# Side-chain replacements in a minibinder against RlpA

The site on the probable endolytic peptidoglycan transglycosylase RlpA from Spirochaetaceae poses a mixed chemical problem. An open strand edge and exposed hydrophobic side chains lie among acidic and basic residues, so a binder must bury nonpolar surface while compensating polar groups for lost water. All structures and binding outcomes here are computed, not measured.

Target sequence: MNKILLTLFILIPTIAFSHELKGNASWYGGKFIGRQTANGEKFDTEKLTAAHKTLPFNTVVDVTNISNGKTVRVRINDRGPFVEGRIIDLSKKAATDIDMINSGTASVKLKIISMPKSPQIVDIQVAAYSNILYASAMKKKLSDKGFSPSTSLSKNGIMRIMLTNIPVNKSYTIVQKLEQMGIDKILIKYKG

Starting 64-residue binder: GSWKVQAIQVFYDPKKDRYAAAVVLLNPKTGEYIDLTEANMKKEEIKDFIDWALDVLEEENEKE

Here is the predicted structure of the unmutated complex.
Amino acid sequence: MNKILLTLFILIPTIAFSHELKGNASWYGGKFIGRQTANGEKFDTEKLTAAHKTLPFNTVVDVTNISNGKTVRVRINDRGPFVEGRIIDLSKKAATDIDMINSGTASVKLKIISMPKSPQIVDIQVAAYSNILYASAMKKKLSDKGFSPSTSLSKNGIMRIMLTNIPVNKSYTIVQKLEQMGIDKILIKYKG
Amino acid sequence: GSWKVQAIQVFYDPKKDRYAAAVVLLNPKTGEYIDLTEANMKKEEIKDFIDWALDVLEEENEKE
């Protein structure tokens, strides 16, 4: 089975691909009214919205509560959660619609319904170094894992290790793999 | 330059006693945005992350 055919929808229904698409959900507890979400919207508990670590803003996903089979469709407008095992935080309305308010959490699966028409391509900065030996080592580490890194030299002599021209629908898997390699400081430029 | 800070978010994991942060930079003229994230920080490392994000903002504005 081709990994391109597996980008957002698994043709082989195994646990391995669903890793990013299965996990725990929680919902925004307490009062967030008046706060701004990461994409700049006023937080609104009555809208069908959610936070996700890496999906582009305005991505639409179906969130299915595994225990009861209920599904809600949400739009990504925020970032996080940054807690291991937690893949999405829902608005109160969304959590209500899949009956997870009282439990506070639920095991869920995600299905991407649509992504924004633009941006389509991202550039990912994996690291930045002034020392050529560190830059060379990181490029080799990435190459050994099957990536095609390049170096971008800034006017200040900083060597930026880049993964360029990445389709946005593949970026979430790539970021997860980078994090598993211990790369915690990541810059993603979403080209509009 | 046109780039601005759209959001700064800091997250705390009490189980690990560690922080994560996300900064979103936005160019409202083009709709482009930049996500900067760092995880597993000690509390004292948050300022260095924010300073890094502001350096990125300045660099992007100099390119315009």
């Amino acid at each position: 089975m081709n990994k391109i055919l597996l980008t957002l929808f698994i043709l082989i229904p195994t646990i391995a691909f669903s890793h990013e698409l299965k996990g725990n959900a929680s919902w925004y507890g307490g009062k967030f009214i008046g706060r701004q979400t990461a994409n700049g919207e006023k937080f609104d508990t009555e809208k069908l919205t959610a936070a996700h670590k890496t999906l582009p803003f305005n991505t639409v996903v179906d969130v299915t509560n595994i225990s009861n089979g209920k599904t809600v469709r949400v739009r990504i407008n925020d970032r996080g959660p940054f807690v291991e095992g937690r893949i999405i935080d829902l608005s109160k309305k969304a959590a209500t619609d899949i009956d997870m308010i009282n439990s506070g959490t639920a095991s869920v699966k995600l299905k991407i319904i649509s992504m924004p028409k633009s941006p389509q391509i991202v550039d990912i900065q994996v690291a930045a170094y002034s020392n050529i030996l560190y830059a060379s080592a990181m490029k080799k580490k990435l190459s050994d894992k099957g990536f095609s890194p390049s170096t971008s030299l800034s006017k200040n002599g900083i060597m930026r290790i880049m993964l360029t021209n990445i389709p946005v629908n593949k970026s979430y898997t790539i970021v997860q793999k980078l994090e598993q390699m211990g790369i915690d400081k990541i810059l993603i430029k979403y080209k509009g | 330059g046109s780039w601005k800070v759209q959001a700064i978010q800091v997250f705390y994991d009490p189980k690990k006693d560690r922080y994560a942060a996300a900064v979103v930079l936005l160019n409202p003229k083009t709709g482009e945005y930049i996500d900067l994230t760092e995880a597993n920080m000690k509390k004292e490392e948050i300022k260095d992350f924010i300073d890094w994000a502001l350096d990125v903002l300045e660099e992007e504005n100099e390119k315009e």

## 1. p.Lys16Glu

Swap in p.Lys16Glu and predicted binding ends up weaker than that of the starting design. Binder Lys16, in a loop, forms a salt bridge with target Glu84. The variant cannot be placed reliably, plausibly because two carboxylates now repel where opposite charges paired.

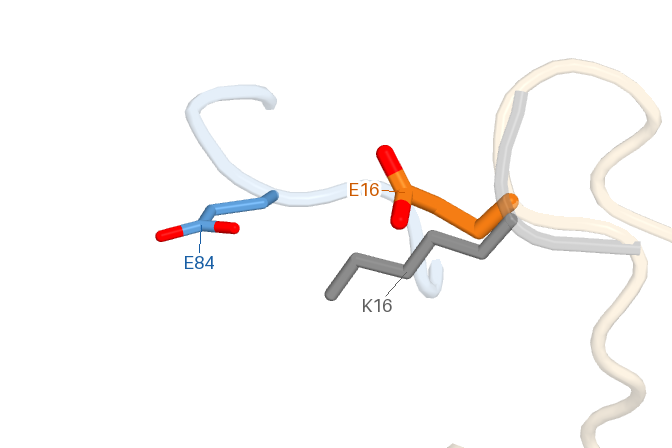
p.Lys16Glu overlaid on the earlier pose near target Glu84, with the old side chain gray, the new one orange and target residues blue. In every panel, a dashed line is a polar contact in that particular model; the text goes by what most predictions agree on, which may be fewer bonds.

## 2. p.Ala39Leu

Carrying p.Ala39Leu, the binder is predicted to bind less readily. Its Ala39, in strand 3, shares a backbone hydrogen bond with target Asp184. Leucine could make the same bond, and its modelled complex is uncertain, so the contacts leave the loss unexplained.

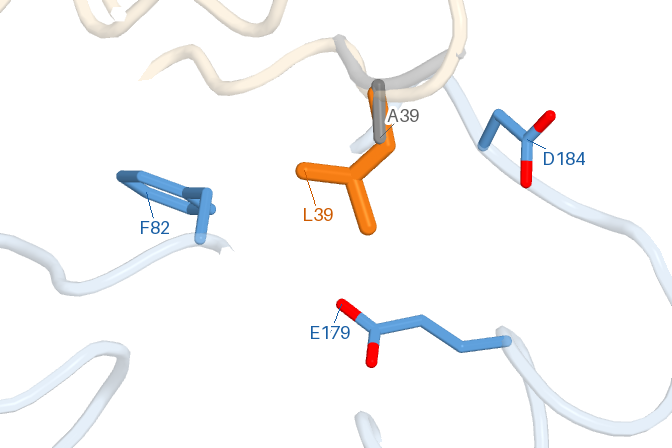
p.Ala39Leu overlaid on the earlier pose, with target Phe82, Glu179 and Asp184.

## 3. p.Gln9Leu

Consider p.Gln9Leu: computed affinity is lowered. Gln9, in binder strand 1, hydrogen-bonds to target Asp78. A leucine side chain cannot do so, which may leave that carboxylate without a partner, although the new arrangement is unresolved.

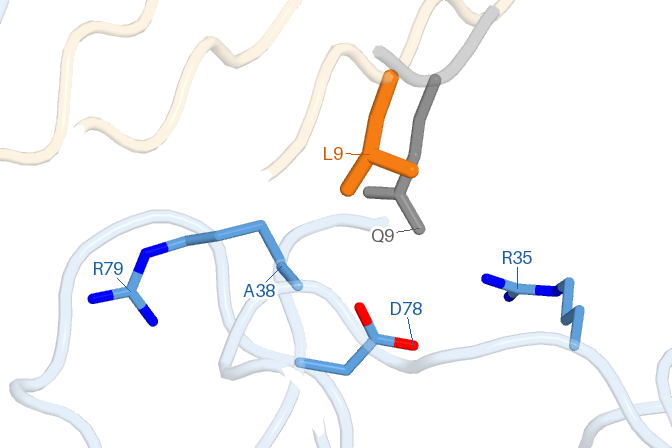
p.Gln9Leu with target Arg35, Ala38, Asp78 and Arg79.

## 4. p.Ile34Lys

Given p.Ile34Lys, the variant is expected to fall short of the starting design, still the best design so far. Ile34, in binder strand 3, rests against target Leu187 and Lys189. No dependable complex emerges, but lysine probably sacrifices hydrophobic contact while bringing like charges together.

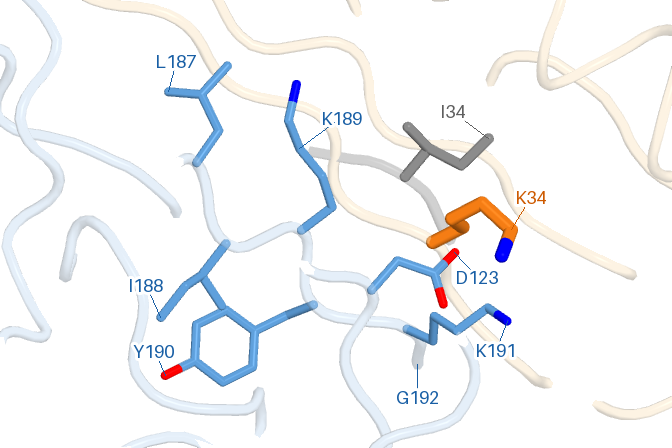
p.Ile34Lys with target Asp123 and Leu187 through Gly192.

## 5. p.Glu32Gln

As a result of p.Glu32Gln, predicted affinity increases greatly. Glu32, in binder strand 3, lies against target Lys191, whereas Gln32 only grazes target Lys189, Tyr190, Lys191 and Gly192. These faint contacts do not explain why a neutral amide does so much better beside two lysines. Gln32 is carried forward.

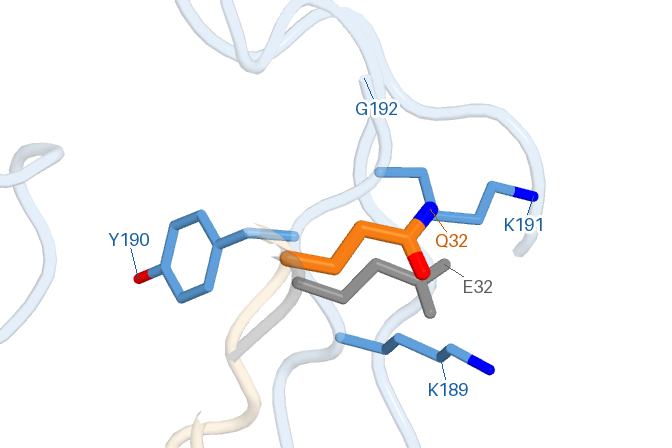
p.Glu32Gln with target Lys189, Tyr190, Lys191 and Gly192.

## 6. p.Lys16Arg + p.Val24Met

With p.Lys16Arg + p.Val24Met on the binder, modelled binding is sharply down against the best design so far. Binder Lys16 pairs with target Glu84, and Val24, in strand 2, meets target Phe57. Arginine keeps the charge and methionine the nonpolar character, so shape may be at fault. The complex is uncertain, and the two effects cannot be separated.

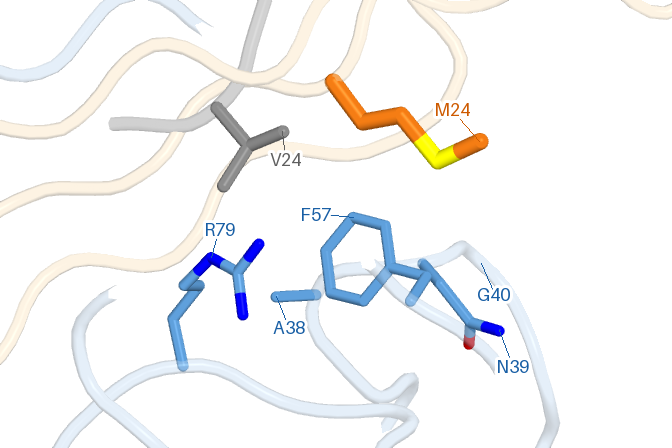
p.Val24Met with target Ala38, Asn39, Gly40, Phe57 and Arg79.

## 7. p.Ala22Tyr

Swap in p.Ala22Tyr and the design becomes a far weaker predicted binder. Ala22, in binder strand 2, sets its methyl group against target Phe82. The much larger phenol may be hard to accommodate in this particular sequence, but no trustworthy structure confirms a clash.

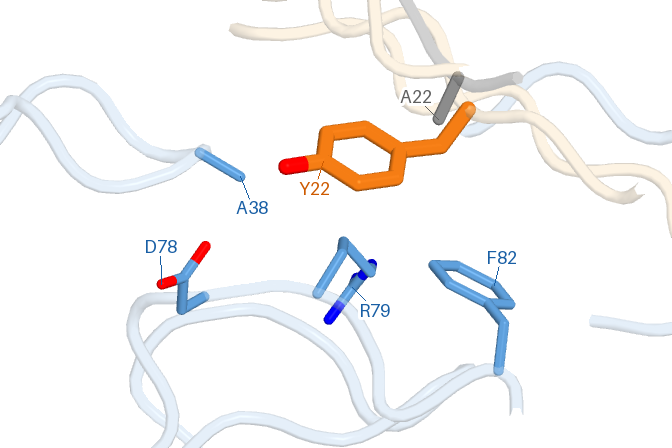
p.Ala22Tyr with target Ala38, Asp78, Arg79 and Phe82.

## 8. p.Tyr33Arg + p.Glu60Asp

Bearing p.Tyr33Arg + p.Glu60Asp, the binder is expected to bind much less readily. Its Tyr33, in strand 3, contacts target Phe57 and Tyr190 and hydrogen-bonds to the backbone of each. Its helical Glu60 forms a salt bridge with target Lys189. The variant has no clear placement, and the lost ring, the shortened acid or both could be responsible.

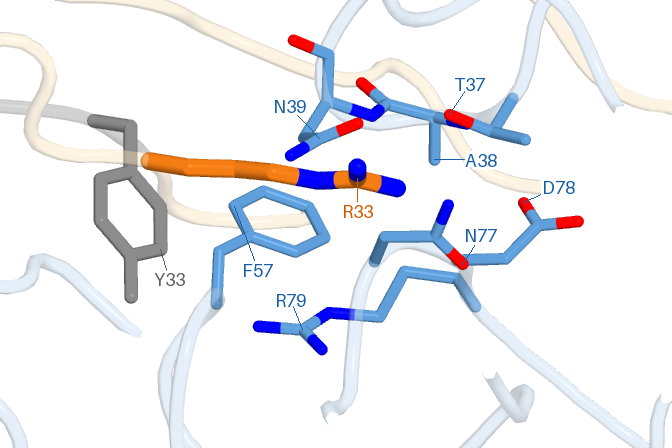
p.Tyr33Arg overlaid on the earlier pose, with target residues including Asn39, Phe57 and Arg79.

## 9. p.Ile34Leu + p.Ala39Asp

Consider p.Ile34Leu + p.Ala39Asp: predicted affinity is greatly lowered relative to the best design so far. Leucine alters the branching of the binder side chain that meets target Leu187 and Lys189. Aspartate adds negative charge where the binder backbone bonds to target Asp184. Poorer fit and repulsion are both plausible, but the new contacts are undetermined and neither replacement is isolated.

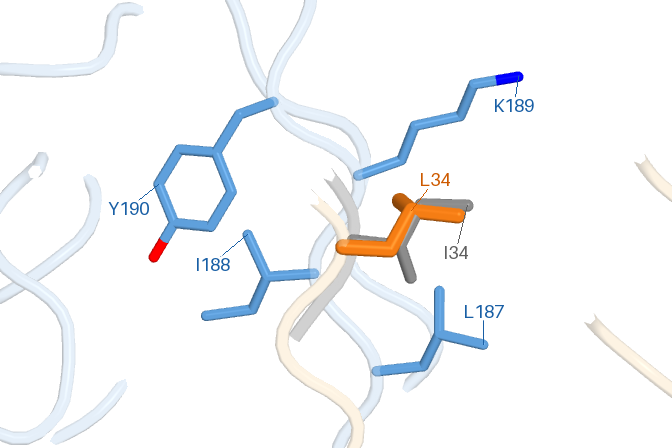
p.Ile34Leu overlaid on the earlier pose, with target Leu187 through Tyr190.

## 10. p.Gln9Tyr + p.Val24Leu

Given p.Gln9Tyr + p.Val24Leu, binding is expected to fall far short of the best design so far. Binder Gln9 bonds to target Asp78, and binder Val24 touches target Phe57. Both replacements add bulk, so either might crowd the interface, though the model is too uncertain to show it.

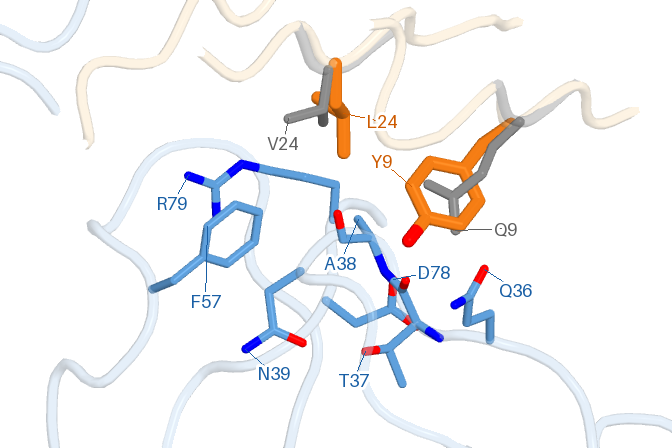
p.Gln9Tyr + p.Val24Leu overlaid on the earlier pose, with target residues including Ala38, Phe57 and Asp78.

## 11. p.Glu59Gln

As a result of p.Glu59Gln, computed affinity decreases steeply. Glu59, on the binder helix, forms a salt bridge with target Arg160. Glutamine has similar size but no charge, which suggests that the ion pair matters, even without a reliable structure of the variant.

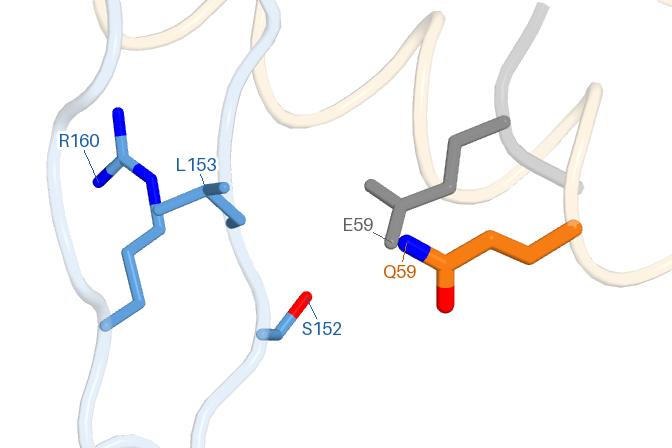
p.Glu59Gln with target Ser152, Leu153 and Arg160.

## 12. p.Phe11Leu

With p.Phe11Leu on the binder, predicted binding is far below that of the best design so far. Phe11, in binder strand 1, leans on target Phe82. Leucine's position is unresolved, but it is smaller and not flat, and probably substitutes poorly for contact between two aromatic rings.

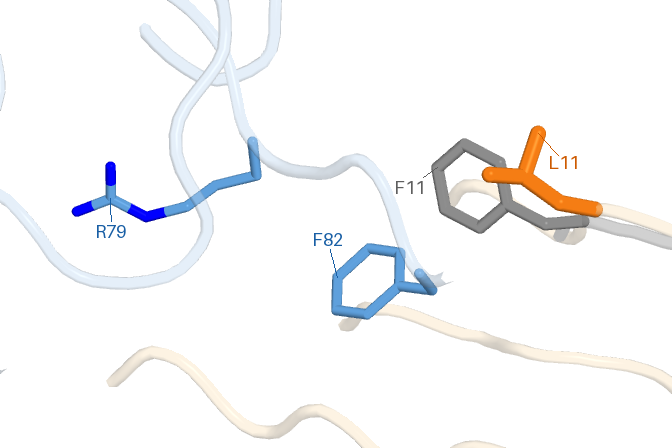
p.Phe11Leu overlaid on the earlier pose, with target Arg79 and Phe82.

## 13. p.Asp35Leu + p.Ala39Lys

Swap in p.Asp35Leu + p.Ala39Lys and the design ends up a stronger predicted binder. Both positions lie in binder strand 3. Asp35 forms a salt bridge with target Arg79 and touches and hydrogen-bonds to target Tyr190. Leu35 trades these for close contact with target Thr54 and Arg79, keeping the backbone bond to target Ile188.

Binder Lys39 keeps the backbone bond to target Asp184 and now also lies against that residue. Added packing or a positive charge near the acid may outweigh the lost polar bonds, but neither replacement can be credited alone. Both are carried forward.

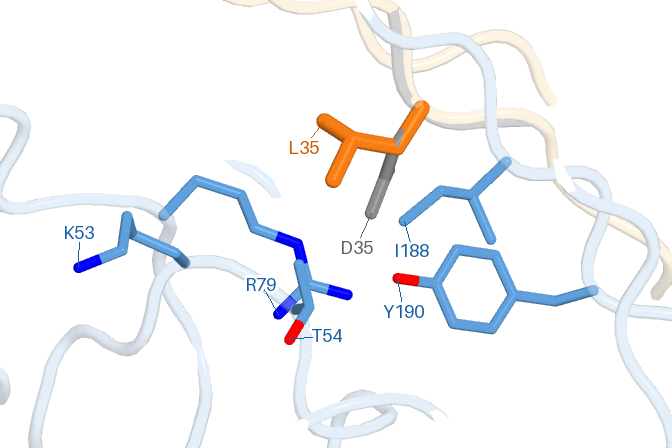
p.Asp35Leu with target Lys53, Thr54, Arg79, Ile188 and Tyr190.

## 14. p.Glu59Tyr

Carrying p.Glu59Tyr, the binder is predicted to bind far less readily than the best design so far. The complex is poorly defined. Like glutamine, tyrosine cannot maintain the helix's salt bridge to target Arg160, strengthening the inference that negative charge is needed here.

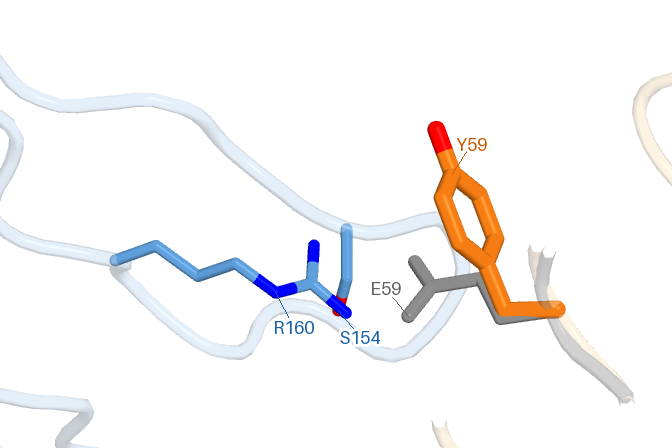
p.Glu59Tyr overlaid on the earlier pose, with target Ser154 and Arg160.

## 15. p.Leu35Trp

Consider p.Leu35Trp: modelled affinity is greatly lowered. Binder Leu35 fits against target Thr54 and Arg79 while its backbone bonds to target Ile188. No credible placement is found for the variant, perhaps because the rigid indole is too large to preserve that pairing.

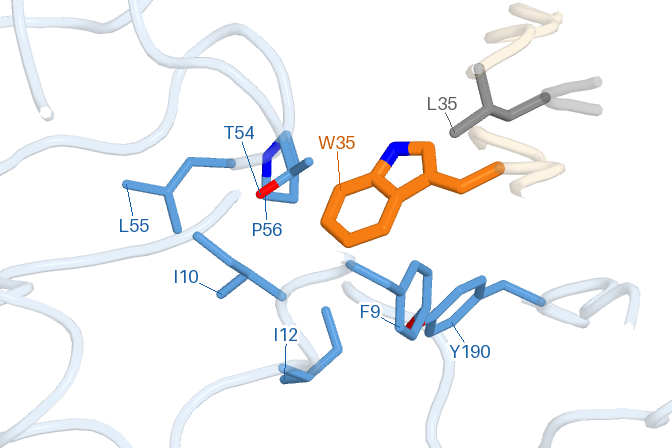
p.Leu35Trp with target residues including Thr54, Leu55, Pro56 and Tyr190.

## 16. p.Leu36Tyr

Given p.Leu36Tyr, the variant is expected to bind far more weakly than the best design so far. Leu36, in binder strand 3, makes hydrophobic contact with target Leu187. A longer ring with a polar tip may suit this aliphatic patch poorly, although its contacts cannot be established.

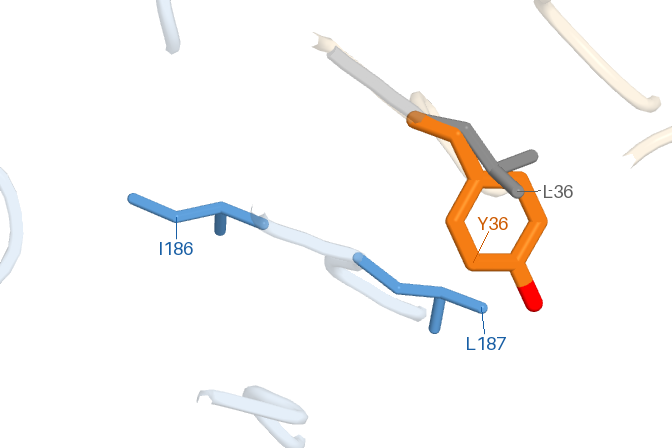
p.Leu36Tyr overlaid on the earlier pose, with target Ile186 and Leu187.

## 17. p.Ala22Tyr

As a result of p.Ala22Tyr, predicted affinity increases, and the replacement is kept. Where binder Ala22 touches only target Phe82, Tyr22 also reaches target Ala38 and Arg79 and hydrogen-bonds to target Asp78. Binder Gln9 loses its bond to that acid, while binder Tyr33 and Asn40 gain contact with target Pro119 and Asp184, respectively. The phenol appears to supply both broad packing and a polar partner.

The same replacement causes a large predicted loss in trial 7. The two backgrounds differ only by p.Asp35Leu + p.Ala39Lys, so its value seems to depend on one or both, by a mechanism the contacts do not reveal.

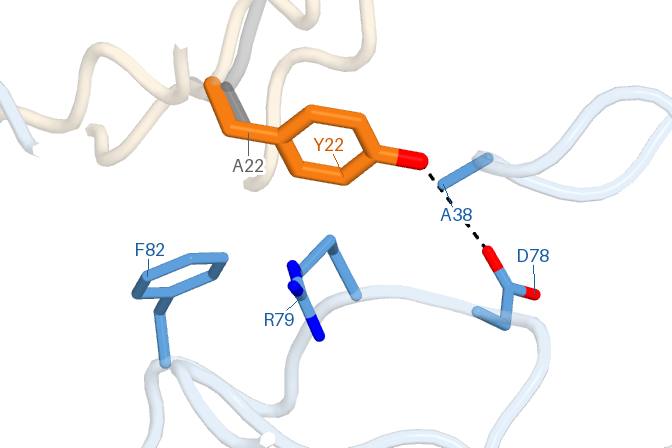
p.Ala22Tyr with target Ala38, Asp78, Arg79 and Phe82.

## The resulting design

The overall best design carries p.Ala22Tyr + p.Glu32Gln + p.Asp35Leu + p.Ala39Lys and is predicted to bind far better than the starting design. In its confidently modelled interface, binder Lys39 also forms a salt bridge with target Glu179.

Final sequence: GSWKVQAIQVFYDPKKDRYAAYVVLLNPKTGQYILLTEKNMKKEEIKDFIDWALDVLEEENEKE

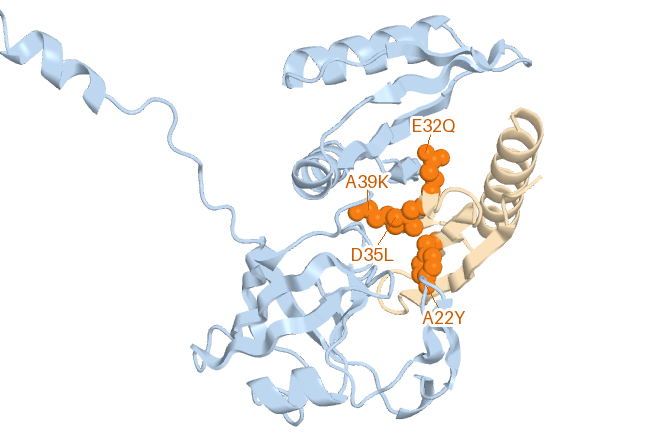
The whole final complex, with the target pale blue, the binder pale orange and side chains that differ from the start as orange spheres.

## What the target wants from a binder

The predictions favor a binder strand that pairs with the target's edge, using the backbones of positions 33, 35, 37 and 39 to bond with target Tyr190, Ile188, Ile186 and Asp184. Along this strand they favor neutral Gln32, aromatic Tyr33, aliphatic Ile34 and Leu36 against target Leu187, and Leu35 together with Lys39.

Around target Phe82, the models prefer binder Phe11 and, once Leu35 and Lys39 are present, Tyr22, which takes over from Gln9 as the partner of target Asp78. Compact binder Val24 remains against target Phe57. Complementary charges complete the interface: binder Lys16, Glu59, Glu60 and Glu62 face target Glu84, Arg160, Lys189 and Lys155, respectively. Binder positions 24, 33 and 60 are tested only in paired replacements, and position 62 is untested.

On the binder, the predictions argue against reversing the charge at 16, neutralizing 59, placing lysine at 34, introducing leucine at 9, 11 or 39, and putting large aromatic rings at 35 or 36.